Student: A tryptophan in one of the target's loops stands out at this site, among glycine-rich turns and charged strands. The target is a DUF7770 domain-containing protein from Claviceps: MDQNWVQKKFKEHDLQMTVNRIHVCVCRDGANADLEDQAFPPLNHWVIFLEIAHDHSVRMNMTPGGGPEGLQGELEISTKKYMFTDQTIHRLVFPTRGQPKVEDIVKLINANGLQKYDFCSEWEGCRFWVYTFISHLKRVGVIESGSAARTNQSIPYYYLNSLERIHRGARKGTFRTT

The starting design is a 72-residue minibinder: MRLSPEQRAYYLRKLRRVRGSNPEVAPYMDALERGDLTPEQYDDLERIAQDKEDRGDDDLGDLMDFVRRRGR

Backbone model:
């Protein structure tokens, strides 16, 4: 893992664990009644959990904060003692094929440069990153062929709760070549 | 904490959203906004963050990781 990766309480032996399901989790927006923060409108954060056991997952979390302007993505990998965060209000679930290990997913990310990602100037991009990641998994046959389309259909929405969503569109970050 | 103006704007937005979901953070907001937590305040927040993560809530822990990485 290169300098674009951040390890947070990640157990190295989890690299050898089989990923049974991939959870694409849309997290609730925190309380955002601050109308003075109009430069940063409400957004859900999207995050990946690689389920390796009933109460055991590897989280992959693409967030801005790197570089001099804070727009360089940091791809965090961490071990969790739960399948996915309780902040989840919407979830796409993709059973895996071919018994991939966590290390196979990491190798796919590195081989395709998916960790080399910059957020747009509006500080958005996690949804496009997730879509791109799912698309690569689908392309190599790790998950079902419809997965990328289902993800793409969901990323333009802001989710208020488990029942309600608003179409807002999704801004894209940029993958670096170097 | 040593943040560019742009990083600080992102940090403050993130802080407000975490505080909104985590009322336990309210007593620490002034120190978090200034970036001058005392060692006691830092330890308090880390304990709160660990308890929330044990319950499946990783928001505060993610904020504290940001602070740790950029507080030097």
């Amino acid at each position: 893992m290169d300098q674009n990766w951040v390890q947070k309480k990640f157990k190295e032996h989890d690299l050898q664990m089989t990923v049974n399901r991939i959870h694409v989790c849309v997290c609730r927006d925190g309380a955002n009644a601050d109308l003075e923060d109009q430069a940063f409108p409400p957004l859900n954060h999207w995050v990946i959990f690689l389920e390796i056991a009933h109460d055991h997952s590897v989280r992959m979390n693409m967030t801005p904060g790197g570089g001099p302007e804070g727009l360089q993505g940091e791809l965090e990998i961490s071990t969790k003692k739960y399948m996915f965060t309780d902040q989840t209000i919407h979830r796409l679930v993709f059973p895996t094929r071919g018994q991939p290990k966590v290390e196979d997913i990491v190798k796919l990310i590195n081989a395709n440069g998916l960790q080399k990602y910059d957020f747009c100037s509006e500080w958005e991009g996690c949804r496009f990153w997730v879509y791109t990641f799912i698309s690569h998994l689908k392309r190599v046959g790790v998950i079902e062929s419809g997965s990328a389309a289902r993800t793409n259909q969901s990323i333009p929405y802001y989710y208020l709760n488990s029942l309600e969503r608003i179409h807002r569109g999704a801004r894209k970050g940029t993958f670096r070549t170097t | 904490m040593r943040l560019s103006p742009e990083q600080r704007a992102y940090y403050l937005r993130k802080l407000r959203r975490v505080r909104g979901s985590n009322p336990e953070v309210a007593p620490y907001m002034d120190a978090l906004e200034r970036g001058d937590l005392t060692p006691e305040q830092y330890d308090d927040l880390e304990r709160i963050a660990q308890d929330k993560e044990d319950r499946g809530d990783d928001d505060l822990g993610d904020l504290m990781d940001f602070v740790r990485r950029r507080g030097r």

Tutor: All the structures and binding effects here are computed rather than measured, so they may be mistaken. Each trial is compared with the baseline, the best design so far.

Student: The first trial is R17Y. The binder's Arg17, in helix 1, forms a salt bridge with the target's Asp29. Would the variant be a stronger or weaker candidate?

Tutor: Weaker, the prediction suggests. Tyrosine lies against target residues 28 to 30 and hydrogen-bonds to Gln87 and Arg28's backbone, but the salt bridge goes. A rigid ring may suit this loop poorly.

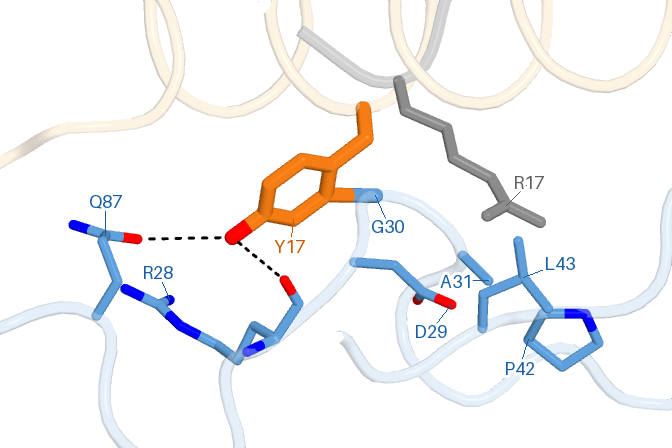
R17Y near the target's Arg28, Asp29 and Gln87, with the old side chain gray, the new one orange and target residues blue. Dashes in these pictures mark polar contacts in a single prediction; the text counts only contacts that most of the models share.

Student: In helix 4, the binder's Arg70 pairs with the target's Glu74 and hydrogen-bonds to Gly65's backbone. Is R70K stronger, weaker or unchanged?

Tutor: Essentially no predicted change. Lysine keeps both interactions, so either long, positive side chain seems to serve. Arginine stays.

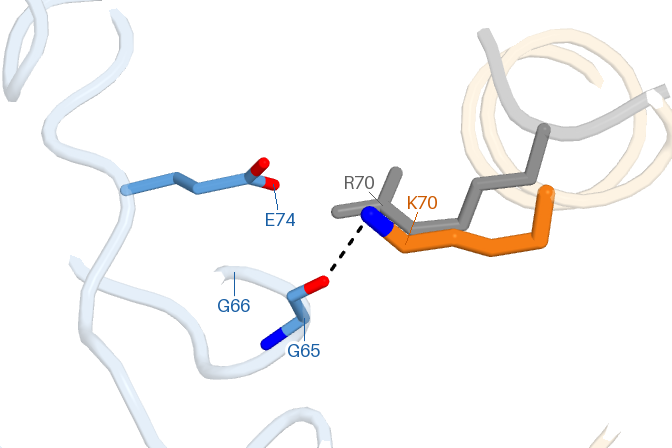
R70K with the target's Gly65, Gly66 and Glu74.

Student: The binder's Asp62, also in helix 4, pairs with the target's Arg59 but sits near the negative Glu76. Does D62L give a stronger partner?

Tutor: No, a weaker one is predicted. Leucine only grazes the target's His45, Arg59 and Asn61, and the binder shifts. This polar patch probably offers a hydrophobic group little in exchange for the lost salt bridge.

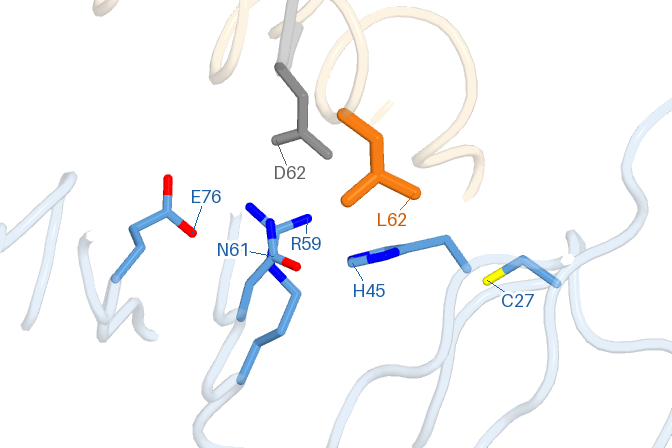
D62L among the target's His45, Arg59, Asn61 and Glu76.

Student: D62E keeps the charge that pairs with Arg59. Could it weaken the interaction?

Tutor: Yes, the predicted loss is large, and there is no reliable bound arrangement to inspect. I infer that length matters alongside charge: a longer acid might miss Arg59 or approach Glu76 too closely.

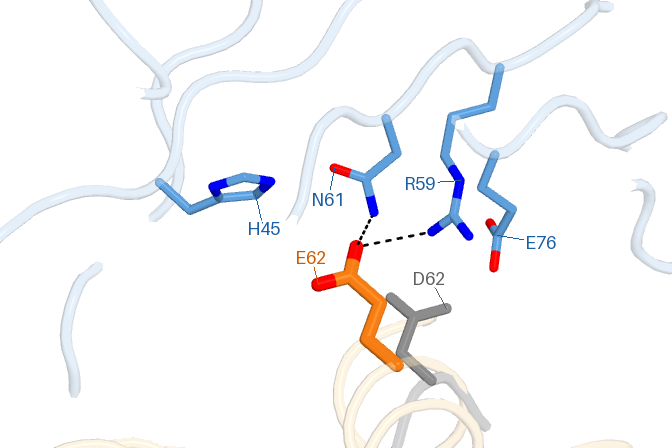
D62E with the target's Arg59, Asn61 and Glu76.

Student: The binder's Glu53, in helix 3, forms salt bridges with the target's Lys9 and Lys80. Would E53Y be stronger or weaker?

Tutor: Much weaker, it seems, and the model cannot place the binder with confidence. Those lysines presumably need a negative partner, which tyrosine cannot supply.

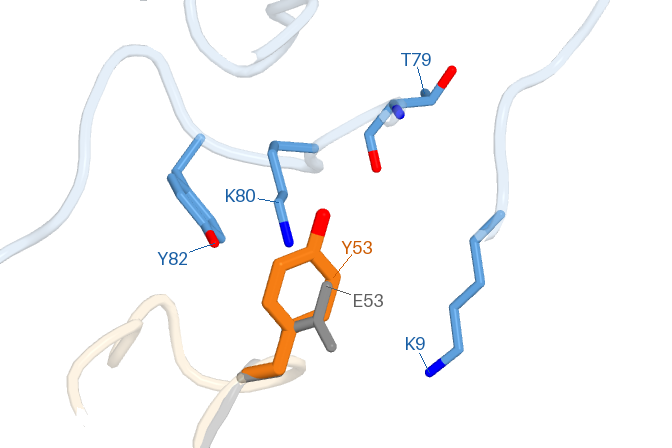
E53Y, laid onto the earlier design's pose, near the target's Lys9 and Lys80.

Student: In the loop before helix 4, the binder's Asp57 hydrogen-bonds to the target's Gln87 and lies near Asp86. Where would you sort D57N?

Tutor: With the stronger binders, by prediction, and it becomes the baseline. Asparagine still rests against Gln87, though without the hydrogen bond. It keeps aspartate's shape and drops the charge, probably relieving repulsion from Asp86.

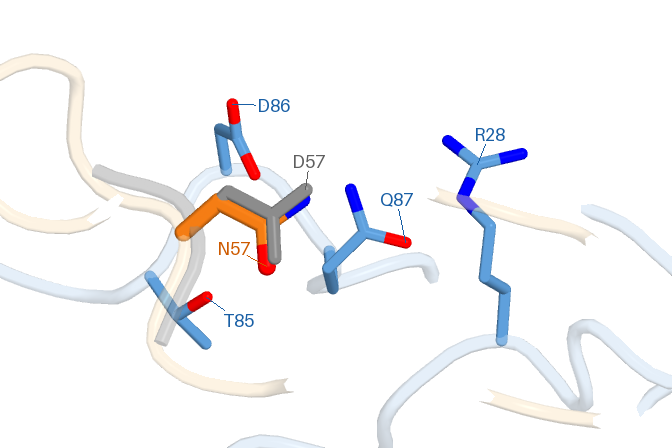
D57N beside the target's Thr85, Asp86 and Gln87.

Student: In this baseline, the binder's Arg17 simply rests on the target's Gly30. Does R17K make a stronger partner?

Tutor: No, an equivalent one is predicted, so arginine stays. Lysine makes the same contact, which apparently needs nothing peculiar to arginine.

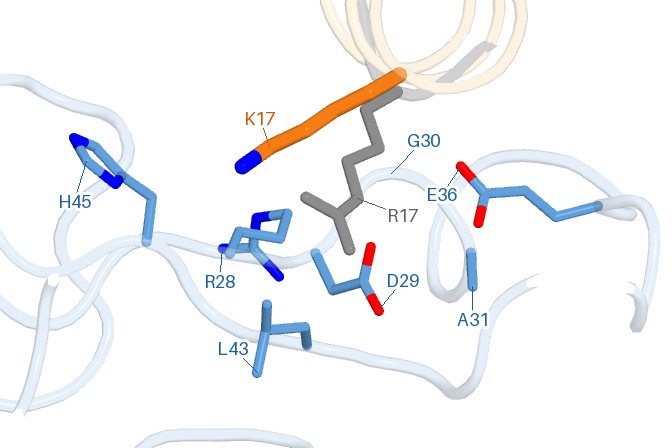
R17K near the target's Asp29, Gly30 and Ala31.

Student: The binder's Asp65, in helix 4, pairs with the target's Lys8 and sits close to Glu76. Could D65N weaken binding?

Tutor: Unlikely; predicted binding stays similar, and the mutation is not kept. Asparagine hydrogen-bonds to both residues, while the binder's Asp62 also loses a salt bridge to Lys8. Relieved repulsion and lost attraction may cancel.

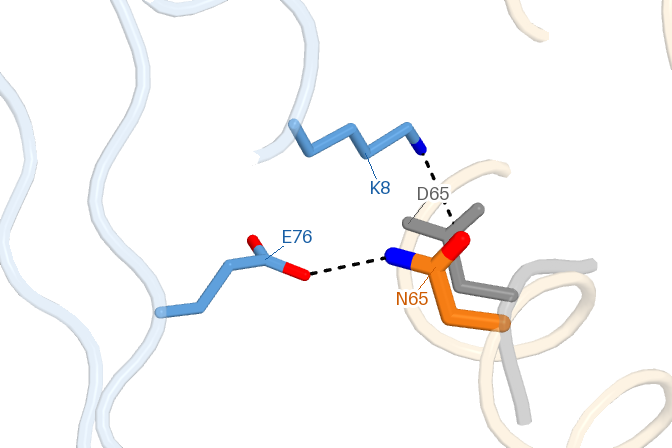
D65N with the target's Lys8 and Glu76.

Student: Now E53Y on the Asn57 baseline, where Glu53 still bridges the target's Lys9 and Lys80. Stronger or weaker?

Tutor: Far weaker in the prediction. Tyrosine lies against Lys80 and hydrogen-bonds to the backbone of the target's Thr79, evidently poor compensation for the charge pairing.

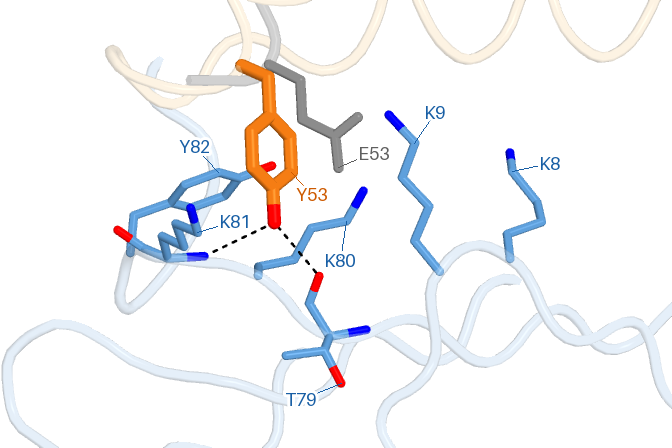
E53Y near the target's Lys9, Thr79 and Lys80.

Student: How would you classify R17Y on this baseline, with arginine touching the target's Gly30?

Tutor: As a weaker binder, computationally. The ring spreads over target residues 28 to 31 and again hydrogen-bonds to Gln87 and Arg28's backbone. There was no salt bridge to lose here, so bulk is my suspect; the contacts alone don't explain it.

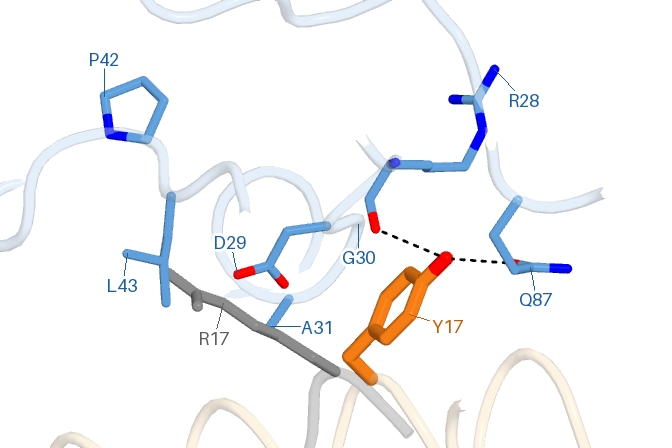
R17Y with the target's Arg28 to Ala31 and Gln87.

Student: Next door, the binder's Arg16 leans on the target's Leu35. Does R16Q offer a stronger partner?

Tutor: No, the two are predicted to be equivalent, so Arg16 remains. Glutamine just brushes the target's Gly30 and Ala31, suggesting the Leu35 contact contributes little.

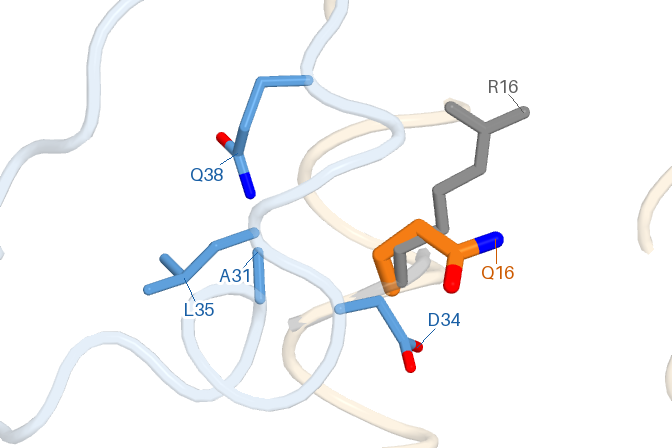
R16Q near the target's Ala31, Asp34 and Leu35.

Student: R17L puts a hydrophobic side chain where arginine meets the target's Gly30. Could that weaken the interaction?

Tutor: Probably not; it is expected to stay similar, and the baseline is unchanged. Leucine sits against the target's Asp29 and Gly30. Positive charge seems dispensable here, which fits the idea that tyrosine's shape is the trouble.

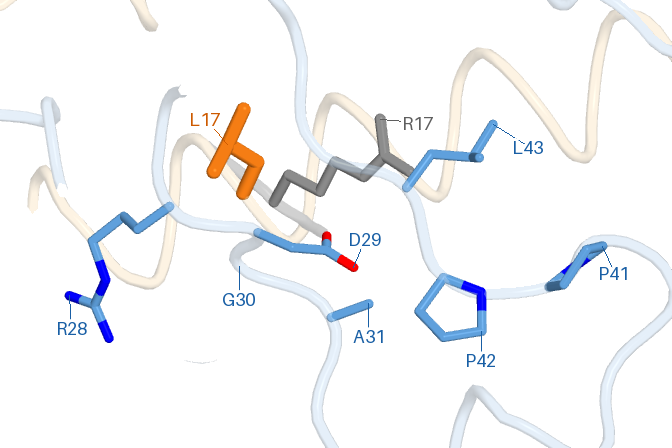
R17L beside the target's Asp29 and Gly30.

Student: Early in helix 1, the binder's Glu6 now only skims the target's Phe40 and Trp123. Would E6S be stronger or weaker?

Tutor: Stronger, the model suggests, and it joins Asn57 in the baseline. Serine hydrogen-bonds to Trp123. A small, neutral group plausibly settles beside that ring more easily than a long, charged one.

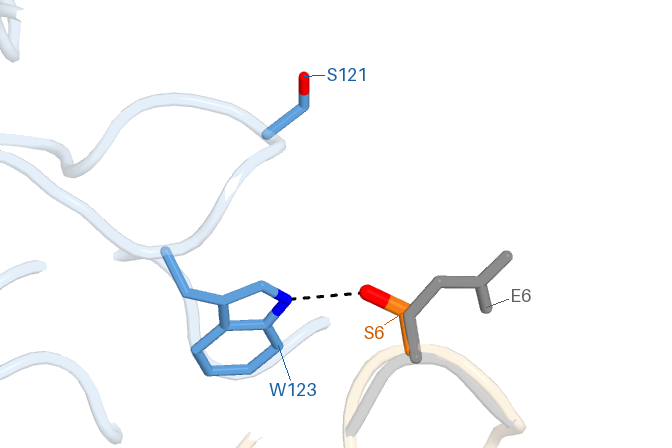
E6S with the target's Ser121 and Trp123.

Student: With Ser6 in place, Glu53 still pairs with the target's Lys9 and Lys80. Which bin does E53Y fall into here?

Tutor: Weaker binder, though the predicted drop is smaller than before. Tyrosine touches both lysines and hydrogen-bonds to Thr79's backbone. Touching them is apparently no substitute for balancing their charge.

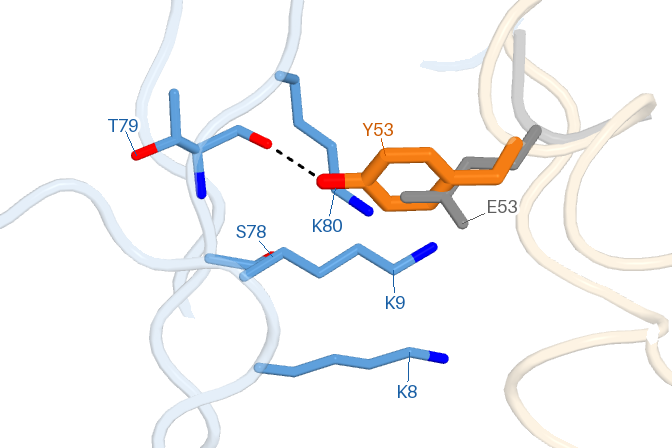
E53Y among the target's Lys9, Thr79 and Lys80.

Student: N57D restores the original aspartate, where the binder's Asn57 rests against the target's Gln87. Is that a stronger partner?

Tutor: No, it is predicted to be weaker, so Asn57 stays. The hydrogen bond to Gln87 returns, but so does the negative charge beside Asp86. The reversal supports the idea that repulsion outweighs that bond.

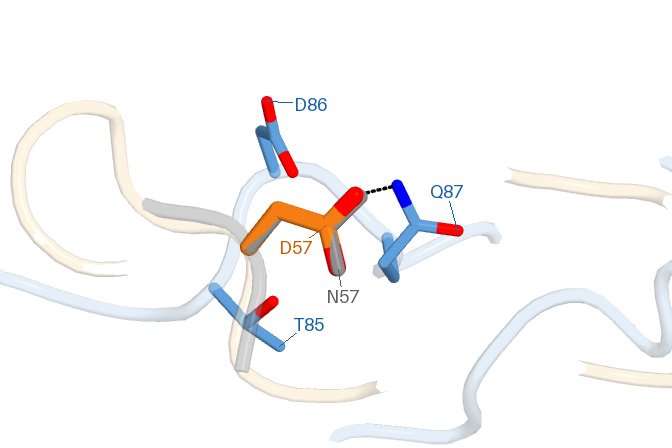
N57D beside the target's Asp86 and Gln87.

Student: The binder's Lys14, in helix 1, has no consistent contact with the target. Could K14L weaken binding?

Tutor: Unlikely; it should strengthen it, by prediction, and it is kept. Leucine has no consistent contact either, but nearby contacts rearrange. The binder's Ser4 hydrogen-bonds to the backbone of the target's Glu69 and Ser6 meets Leu71, while Gln7 and Tyr10 leave Trp123. Leucine may steady or reseat the helix, though the contacts don't establish a cause.

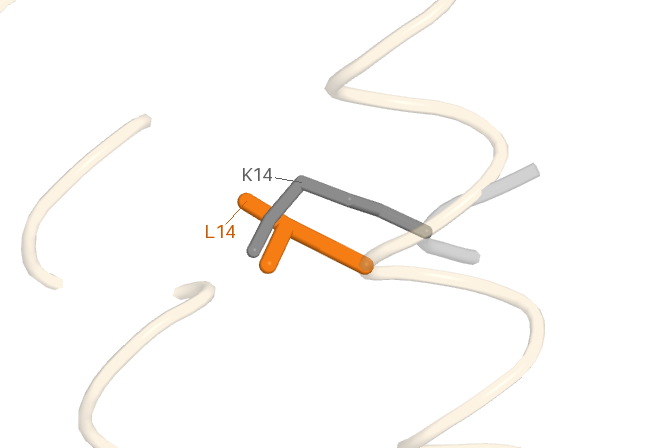
K14L, with no target residue close enough to be drawn.

Student: Which design is best overall?

Tutor: The one carrying E6S, K14L and D57N, with a confidently modelled interface and far stronger predicted binding than the start: MRLSPSQRAYYLRLLRRVRGSNPEVAPYMDALERGDLTPEQYDDLERIAQDKEDRGNDDLGDLMDFVRRRGR

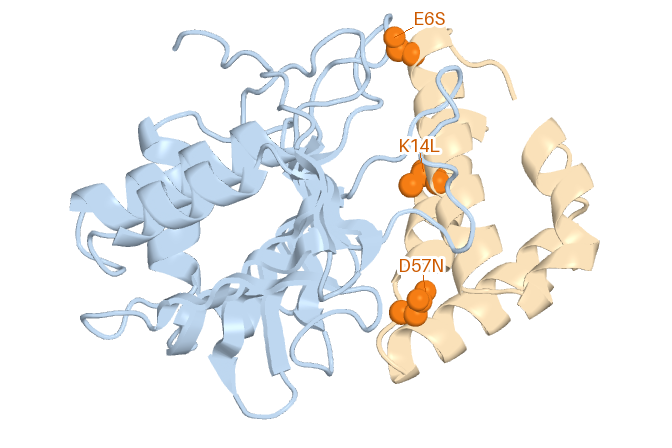
The final complex, with the target pale blue, the binder pale orange and side chains that differ from the start as orange spheres.

Student: So what does this target want from a binder?

Tutor: The predictions favor acids facing its basic strand residues: glutamate at binder position 53 for Lys9 and Lys80, and the short aspartate at 62 for Arg59. Beside the target's Asp86, they prefer neutral asparagine at 57. In helix 1, they favor a small serine at 6, which ends up against Leu71, and leucine at 14, probably acting indirectly.

Position 70 accepts arginine or lysine opposite Glu74, and the mutations at 16 and 65 change little. Position 17 tolerates arginine, lysine or leucine. The final model also has the binder's Ala9 on Trp123, Arg13 pairing with Asp29, and Asp58 pairing with Arg59 and Lys80, though no trial tests those positions.

The predictions argue against tyrosine at 17 or 53, leucine or glutamate at 62, and aspartate at 57. Matching charge and side-chain size appears to matter more here than adding contacts.